# Substitutions in a helical minibinder against a bacterial response regulator

The starting design is a 66-residue minibinder that lays two helices against its target, a bacterial response regulator.

Target sequence: MASKILYIEDNPYAVQLVRDVMEIYGYELIEAYDGLTGVAVAARERPDLILMDINLPGIDGLEATSRLKASPELSYIPVIAVTANTSYGDRQRCIEAGCDGYVPKPVSIRDLMDTVRAFLVGIPSDTKTASPAPSSASASAFSAQK

Starting binder: SNPSSERSDEEKIEQIEEYLFQLAELLDILEEMLDDGSSREIYIRILKRYYEFKVELEEVKREMAN

Predicted starting complex, target first:
């Protein structure tokens, strides 16, 4: 019934915030604290969407994303990168790893949830094949109205 | 000195400040939802957490000032 979201993040304050947000918006949240565990949890739980912090212990979020997208059974799951680095080069690395969207840190709750909703409702398979990460991530970041 | 310890304290302050700012945004969102009793219970819970971390932040800042 509720959409299931996996958040892969090692910072406990960030996890607590997103836990509170997901409860308020009526989503089920599953958590993982490193990249390898996150990939394993995604395979087990088959979430509807993944929020991927890029700076993770062990394998980083870009490597974790690449593994998810290389798996035929998991590649369909939208992966939204969450990162402190907003440079053009960092967005390009997210695109190359296969990220479908991008949310900058510090996370604006409204921007995060606008982005999540867009990927749960309005991301058809045609959009995914065309160029999913750059346009959605850019629009979401700018619509956050910093 | 202990730079990792001092850097950890400064990073902790920044993390708490960021979290407090985000909780304030969440409280604003909850006020806009104008919902039933379950929204009010969540609002009170978030408000209590906000004040708990505000106290913690002040304690950490006092400790560093001395």
């Amino acid at each position: 019934m509720a959409s299931k979201i996996l958040y892969i993040e090692d910072n406990p304050y960030a996890v607590q915030l997103v836990r509170d947000v997901m409860e308020i918006y009526g989503y089920e949240l599953i958590e993982a604290y490193d990249g390898l565990t996150g990939v394993a949890v995604a395979a087990r739980e088959r979430p509807d969407l993944i929020l991927m912090d890029i700076n993770l212990p062990g394998i980083d979020g870009l490597e974790a994303t690449s593994r998810l997208k290389a798996s035929p059974e998991l590649s369909y799951i939208p992966v939204i990168a969450v990162t402190a680095n907003t440079s053009y080069g960092d967005r390009q690395r997210c695109i190359e790893a296969g990220c479908d969207g991008y949310v900058p840190k510090p996370v604006s709750i409204r921007d995060l949830m606008d982005t999540v909703r867009a990927f749960l409702v309005g991301i058809p398979s045609d959009t995914k094949t065309a160029s999913p990460a750059p346009s959605s991530a850019s629009a979401s970041a700018f619509s956050a109205q910093k | 000195s202990n730079p990792s310890s001092e850097r950890s304290d400064e990073e902790k302050i920044e993390q708490i400040e960021e979290y407090l700012f985000q909780l304030a945004e969440l409280l604003d969102i909850l006020e806009e939802m104008l919902d039933d009793g379950s929204s009010r219970e969540i609002y009170i819970r978030i408000l209590k957490r906000y004040y708990e971390f505000k106290v913690e932040l002040e304690e950490v800042k006092r400790e560093m000032a001395n």

Binder helix 1 runs from target Tyr13, past the nonpolar side chains of Leu17, Val21 and Ile24, and also meets the target stretch from Pro106 to Arg110, where a loop leads into a helix. Binder helix 2 lies alongside it, touching target Tyr13, Gln16 and Ile24 and pairing arginines with target Asp20 and Glu23.

All structures and outcomes here are computed predictions of the interface, with no experiment behind them. Each design is made from, and compared with, the best one so far, called the incumbent.

## 1. L23D

L23D gives a large predicted loss. Binder Leu23, on helix 1, only grazes target Asp20, yet with aspartate there the binder cannot be placed with confidence. That leaves no new contacts to interpret, but a plausible cause is the cost of partly burying a carboxylate near the target's own negative charge.

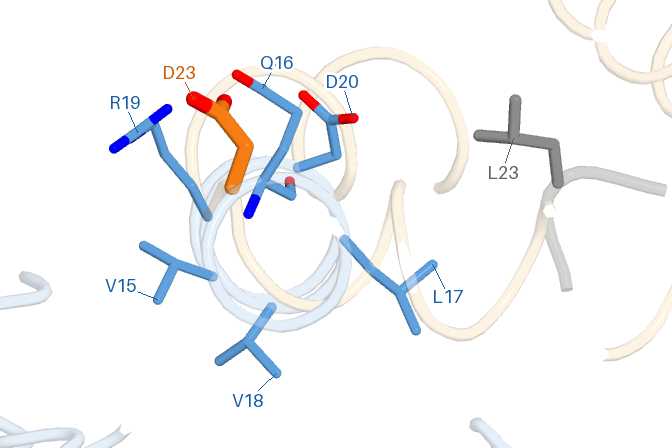
L23D overlaid on the earlier pose, with the old side chain gray, the new one orange and target residues Val15 to Asp20 blue. Throughout, dashed lines are the polar contacts of just the one model drawn; the text counts only contacts that most of the models share.

## 2. Q22I

Q22I scores below the incumbent. Binder Gln22, on helix 1, rests against target Leu17 and hydrogen bonds to the backbone of Val107. Isoleucine gives up both and touches target Ile109. Elsewhere, binder Gln15 leaves target Tyr13, binder Tyr19 gains a hydrogen bond to target Asn11, and binder Leu23 reaches target Leu17. A rigid, branched side chain may fit this spot poorly and force its neighbors to adjust.

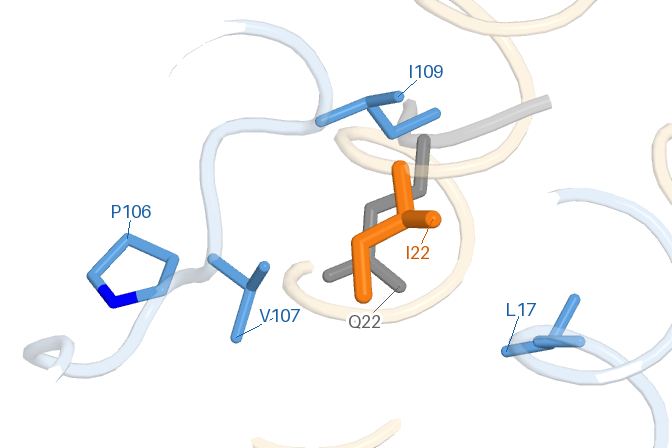
Q22I with target Leu17, Pro106, Val107 and Ile109.

## 3. Y19A

Y19A brings a large predicted gain and becomes the incumbent. Binder Tyr19, on helix 1, lies against target Tyr13, Gln16 and Leu17, whereas alanine touches only Tyr13. New packing appears around it, however: binder Leu23 meets target Leu17, binder Ile46 meets target Ile24, and binder Phe53 meets target Gln16.

The likely reading is that the tyrosine ring props the proteins apart, and a small, helix-friendly residue lets both binder helices settle. A side chain can be rich in contacts and still be too big for its site.

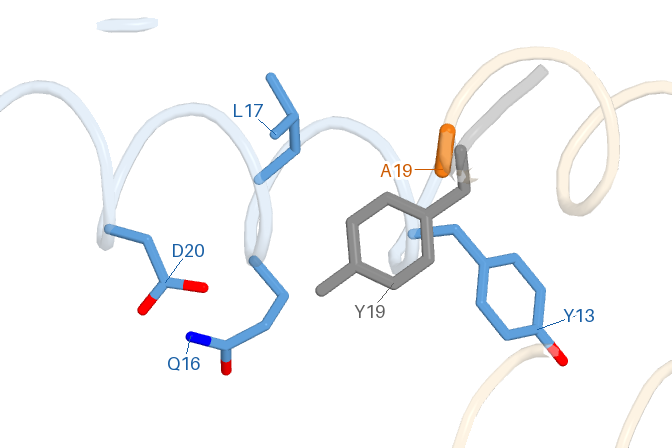
Y19A with target Tyr13, Gln16, Leu17 and Asp20.

## 4. I16L

I16L scores about level with the incumbent and is not kept. Either side chain at this helix 1 position leans on target Tyr13. The two are equal in size and similarly nonpolar, so the ring seems indifferent to where the branch falls.

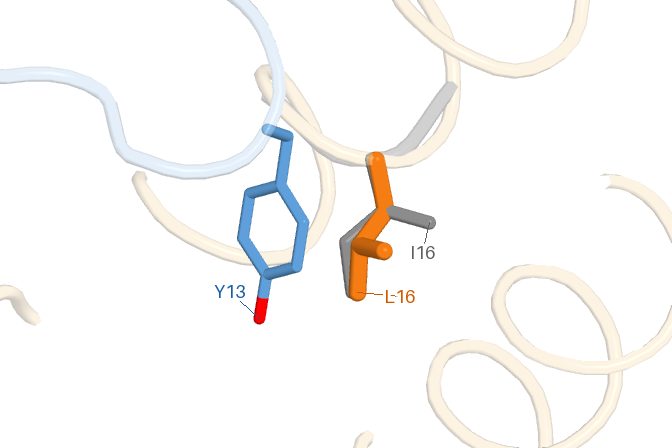
I16L beside target Tyr13, with the old binder overlaid on the new pose.

## 5. K12Q+Q22G

The predicted effect of K12Q+Q22G is positive, and both helix 1 substitutions join Y19A in the incumbent. Binder Lys12 simply rests on target Tyr13, while glutamine hydrogen bonds to it. Binder Gly22 loses the glutamine's packing with target Leu17 and its bond to the Val107 backbone, and only brushes those residues and Ile109. Binder Leu26 also loses touch with target Ile109.

The gain could come from the new hydrogen bond, from less crowding at position 22, or from both. Since the Val107 bond is expendable here, its loss alone is a weak explanation for design 2.

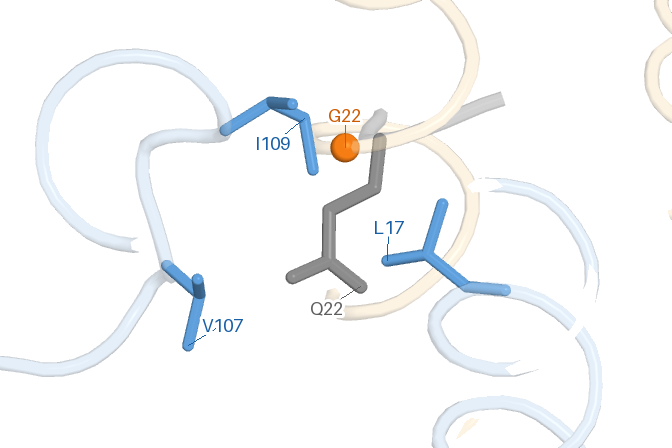
Q22G with target Leu17, Val107 and Ile109.

## 6. E25R+D28G

E25R+D28G is far inferior by the score. Binder Glu25, on helix 1, hydrogen bonds to target Ser108 and the backbone of Ile109 and Arg110, and forms a salt bridge with Arg110. A carboxylate suits the start of a helix, where backbone NH groups lack partners. Arginine cannot accept those bonds, and makes only faint contact with Ser108 and Ile109.

Binder Leu26 regains target Ile109 without rescuing the design. Binder position 28 has no lasting target contact before or after, so E25R is the likelier cause, though glycine may also weaken the helix.

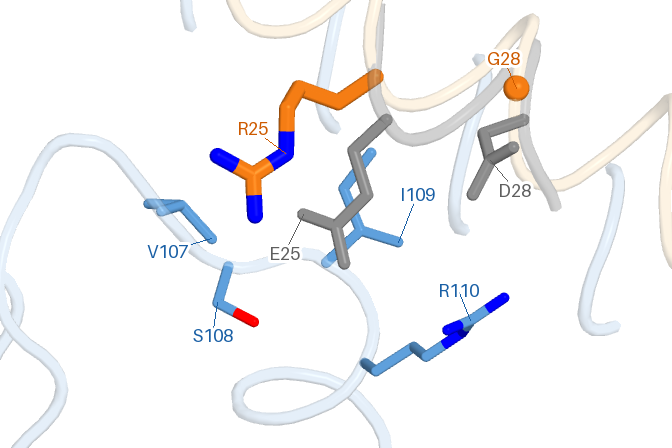
E25R+D28G with target Val107, Ser108, Ile109 and Arg110.

## 7. R49F+F53R

R49F+F53R, an exchange on helix 2, scores far below the incumbent. Binder Arg49 lies along target Gln16 and Asp20 and forms a salt bridge with the latter; phenylalanine retains only Gln16. Binder Phe53 covers target Tyr13 and Gln16; arginine retains only Tyr13.

Binder Arg45 picks up a bridge to target Asp20 and binder Leu26 touches target Ile109, while binder Ile46 leaves target Ile24. The composition is unchanged, so the placement of charge and ring appears to matter, although their shares cannot be separated.

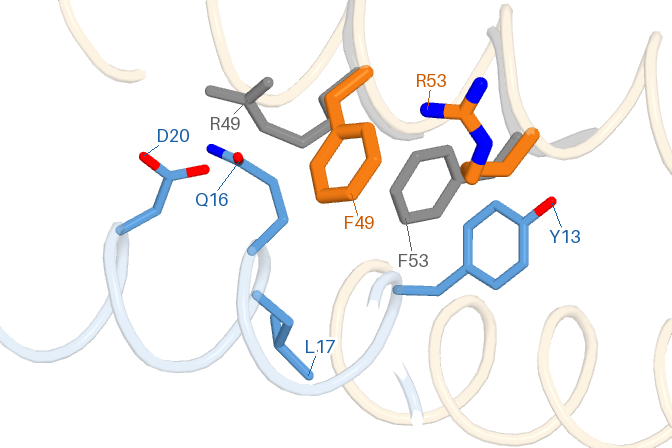
R49F+F53R with target Tyr13, Gln16, Leu17 and Asp20.

## 8. F21A

F21A has essentially no predicted effect, and the incumbent stays. Binder Phe21, on helix 1, sits against target loop residues Pro106 and Val107, which alanine no longer holds. Meanwhile binder Leu26 gains contact with target Asp20 and Ile109. Either the ring contributes little or the new packing offsets its removal.

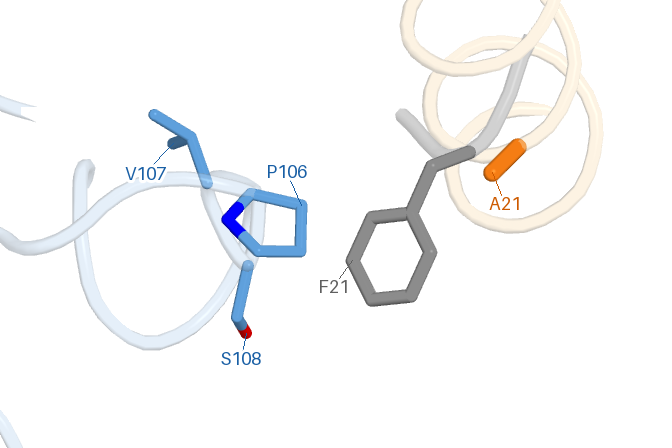
F21A with target Pro106, Val107 and Ser108.

## 9. I29T

A large predicted loss follows from I29T. Binder Ile29, on helix 1, nestles against target Ile109 and Arg110, whereas threonine keeps no stable contact. One turn away, binder Glu25 also loses its packing with target Ile109 and its bond to the Arg110 backbone. Threonine is branched like isoleucine but smaller and polar, which suggests that nonpolar bulk here both covers the target and steadies the adjacent hydrogen bonds.

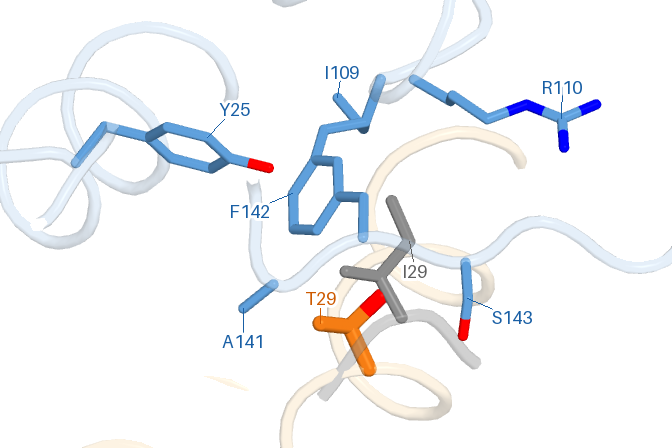
I29T with nearby target residues, including Tyr25, Ile109 and Arg110.

## 10. I16R+R49A

For I16R+R49A, the predicted effect is strongly negative. Binder Arg16 keeps the isoleucine's contact with target Tyr13 and adds a hydrogen bond, but binder Gln12 loses its own bond to that residue. Binder Ala49 gives up target Gln16 and Asp20, salt bridge included.

Along helix 2, binder Ile46 and Phe53 also part from target Ile24 and Gln16, respectively. This points toward the removal of Arg49, though a cost from Arg16 cannot be excluded.

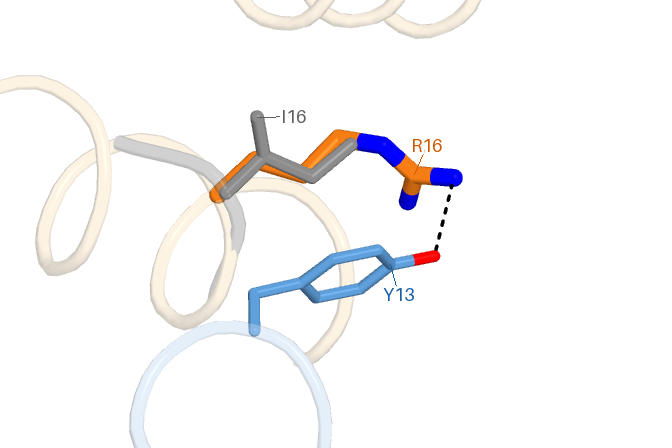
I16R beside target Tyr13.

## 11. Q15E+I16L

Q15E+I16L roughly ties with the incumbent and is not carried forward. On helix 1, binder Glu15 preserves the glutamine's packing and backbone hydrogen bond with target Asn11 and adds contact with Tyr13, but brings a negative charge near target Asp10. Binder Arg7 gains a salt bridge with that aspartate and a hydrogen bond to its backbone, so attraction and repulsion may cancel. Binder Leu16 rests on target Tyr13, as in design 4.

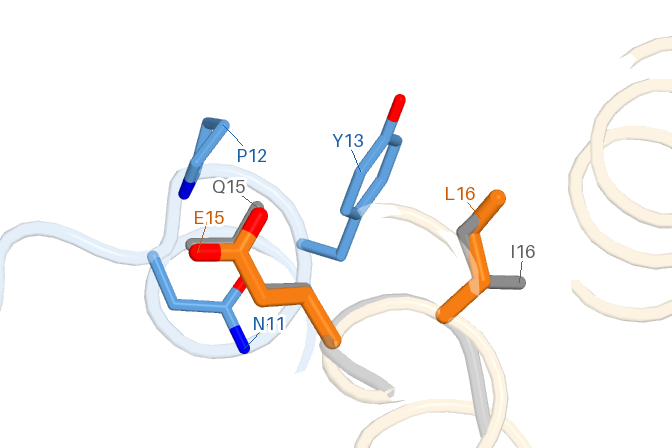
Q15E+I16L with target Asn11, Pro12 and Tyr13.

## 12. E25Q

E25Q yields neither a clear predicted gain nor a loss, so glutamate stays. Binder Gln25 lacks the bonds to target Ser108 and Arg110, including the salt bridge, but still lies against Ile109 and hydrogen bonds to the backbone of Val107 and Ile109. Set beside design 6, this suggests that bonding to the target backbone matters more than carrying a negative charge.

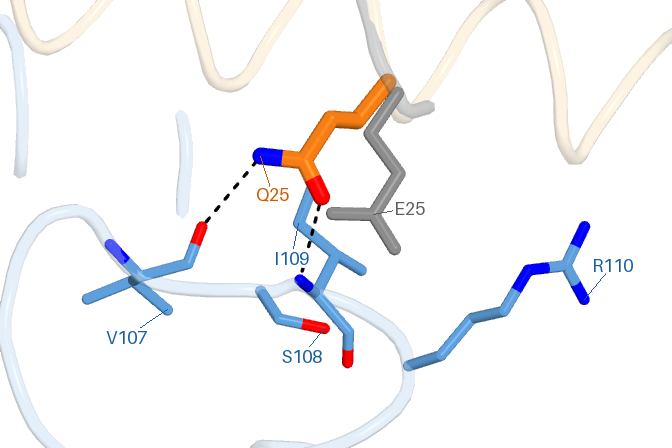
E25Q with target Val107, Ser108, Ile109 and Arg110.

## 13. E25I+L26D

By the score, E25I+L26D is far inferior to the incumbent. Binder Ile25 replaces the glutamate's hydrogen bond network with a contact to target Pro106. Binder Leu26 normally covers target Val21 and Ile24, but aspartate instead meets Ser108 and Ile109 and bonds to the Ile109 backbone.

The binder shifts, perhaps because the new carboxylate seeks the site that Glu25 vacates. Binder Ile29 loses target Ile109 and Arg110, and binder Leu30 loses target Ile24. Fresh contacts from binder Ile42 to target Tyr25, and from binder Arg45 to target Asp20 and Ile24, do not compensate.

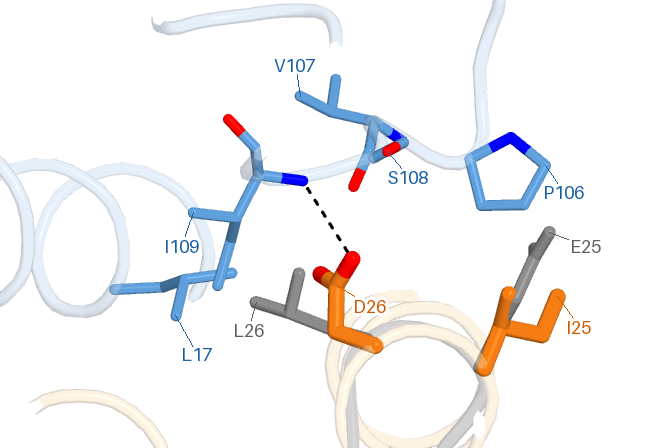
E25I+L26D with target Leu17 and Pro106 to Ile109, with the old binder overlaid on the new pose.

## 14. R49A+E56M

R49A+E56M produces a large predicted loss. On helix 2, binder Ala49 again abandons target Gln16 and Asp20. Binder Met56 stays against target Tyr13 but lacks the glutamate's hydrogen bond to it, and binder Leu26 regains target Ile109.

Every design that replaces Arg49 has now fallen far behind, which implicates its contacts with Asp20. Each carries a second substitution, however, so this remains an inference.

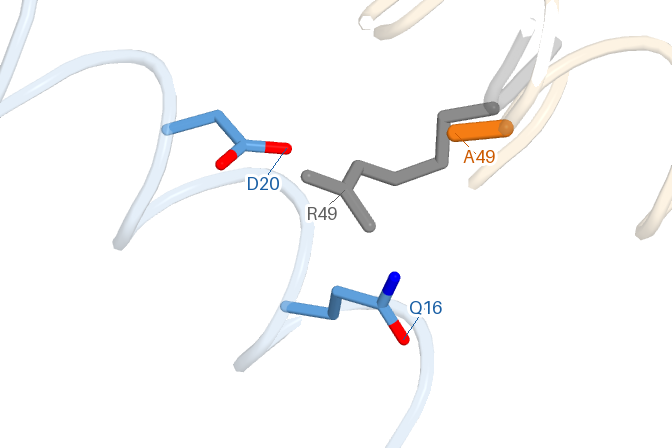
R49A with target Gln16 and Asp20.

## 15. E32Y

E32Y is about neutral by the score and is not adopted. Binder Glu32, late in helix 1, forms a salt bridge with target Arg110, while tyrosine finds no steady partner. Far away, binder Arg7 gains a hydrogen bond to the backbone of target Asp10. The lost bridge may be worth little, as is common at an interface edge where water competes for charges.

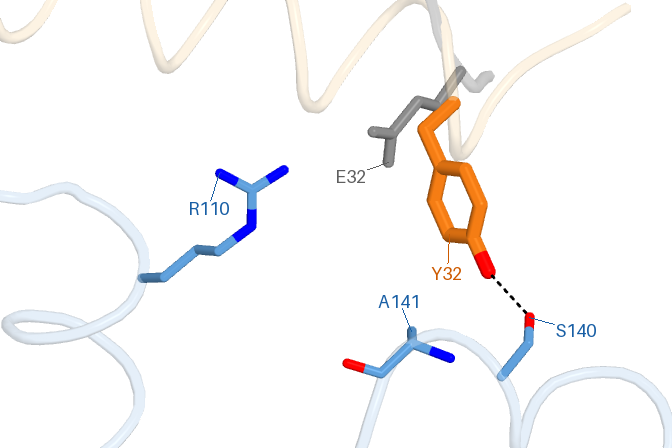
E32Y with target Arg110, Ser140 and Ala141.

## 16. Q12R

With Q12R the score hardly moves, and the incumbent stands. Binder Gln12 hydrogen bonds to target Tyr13, whereas arginine only skims it. The bond therefore looks dispensable, which hints, without proving it, that Q22G is the more useful half of design 5.

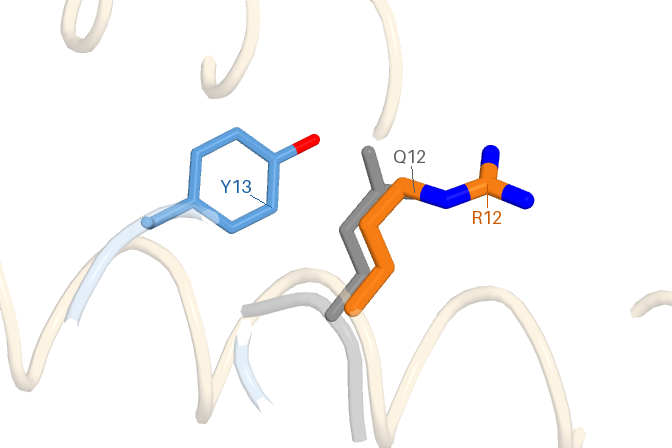
Q12R beside target Tyr13.

## 17. R45M+V55A

R45M+V55A scores on a par with the incumbent and is not retained. On helix 2, binder Met45 loses the arginine's salt bridge to target Glu23 and gains nothing in its place. Binder position 55 makes no lasting target contact as valine or alanine. Like the bridge in design 15, this one seems optional.

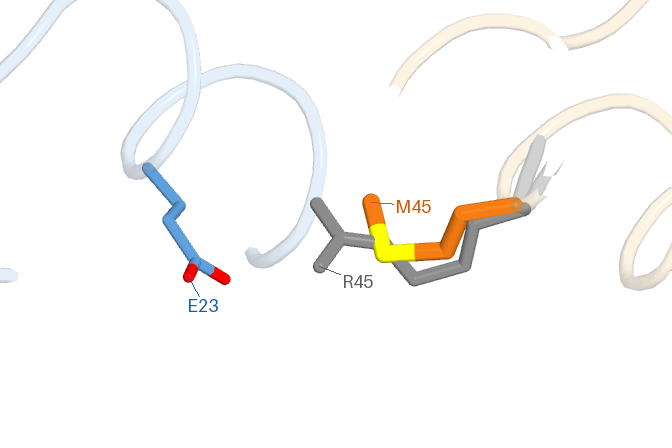
R45M beside target Glu23.

## The final design and what the target wants

The best design overall is design 5, which carries K12Q+Y19A+Q22G. It scores far above the start, and its interface is predicted with confidence.

Final binder: SNPSSERSDEEQIEQIEEALFGLAELLDILEEMLDDGSSREIYIRILKRYYEFKVELEEVKREMAN

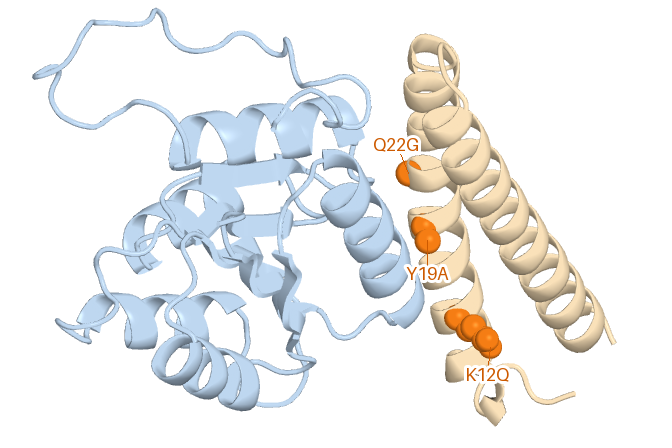
The whole final complex, with the target pale blue, the binder pale orange and the side chains that differ from the start as orange spheres.

The predictions favor small residues where binder helix 1 passes target Tyr13 and Leu17. Alanine at 19 is the clearest case, since it gives a large predicted gain alone. Glycine at 22 is favored as part of a pair, while isoleucine there is disfavored.

Around that close approach, they favor nonpolar packing: binder Leu23 on target Leu17, binder Ile29 on target Ile109 and Arg110, and probably binder Leu26 on target Val21 and Ile24. The main polar anchors appear to be glutamate or glutamine at binder position 25, bonding to the target backbone around Ile109, and binder Arg49, paired with target Asp20. Binder Phe53 and Glu56 are sensible to keep against target Tyr13, though neither is tested alone.

There is more freedom at binder positions 12, 15, 16, 21, 32, 45 and 55, each of which accepts at least one alternative with little predicted change. The choices to avoid are aspartate at 23, a bulky tyrosine at 19 and threonine at 29. On the evidence of paired substitutions, the predictions also disfavor aspartate at 26, a side chain at 25 that cannot accept hydrogen bonds, and giving up the arginine at 49.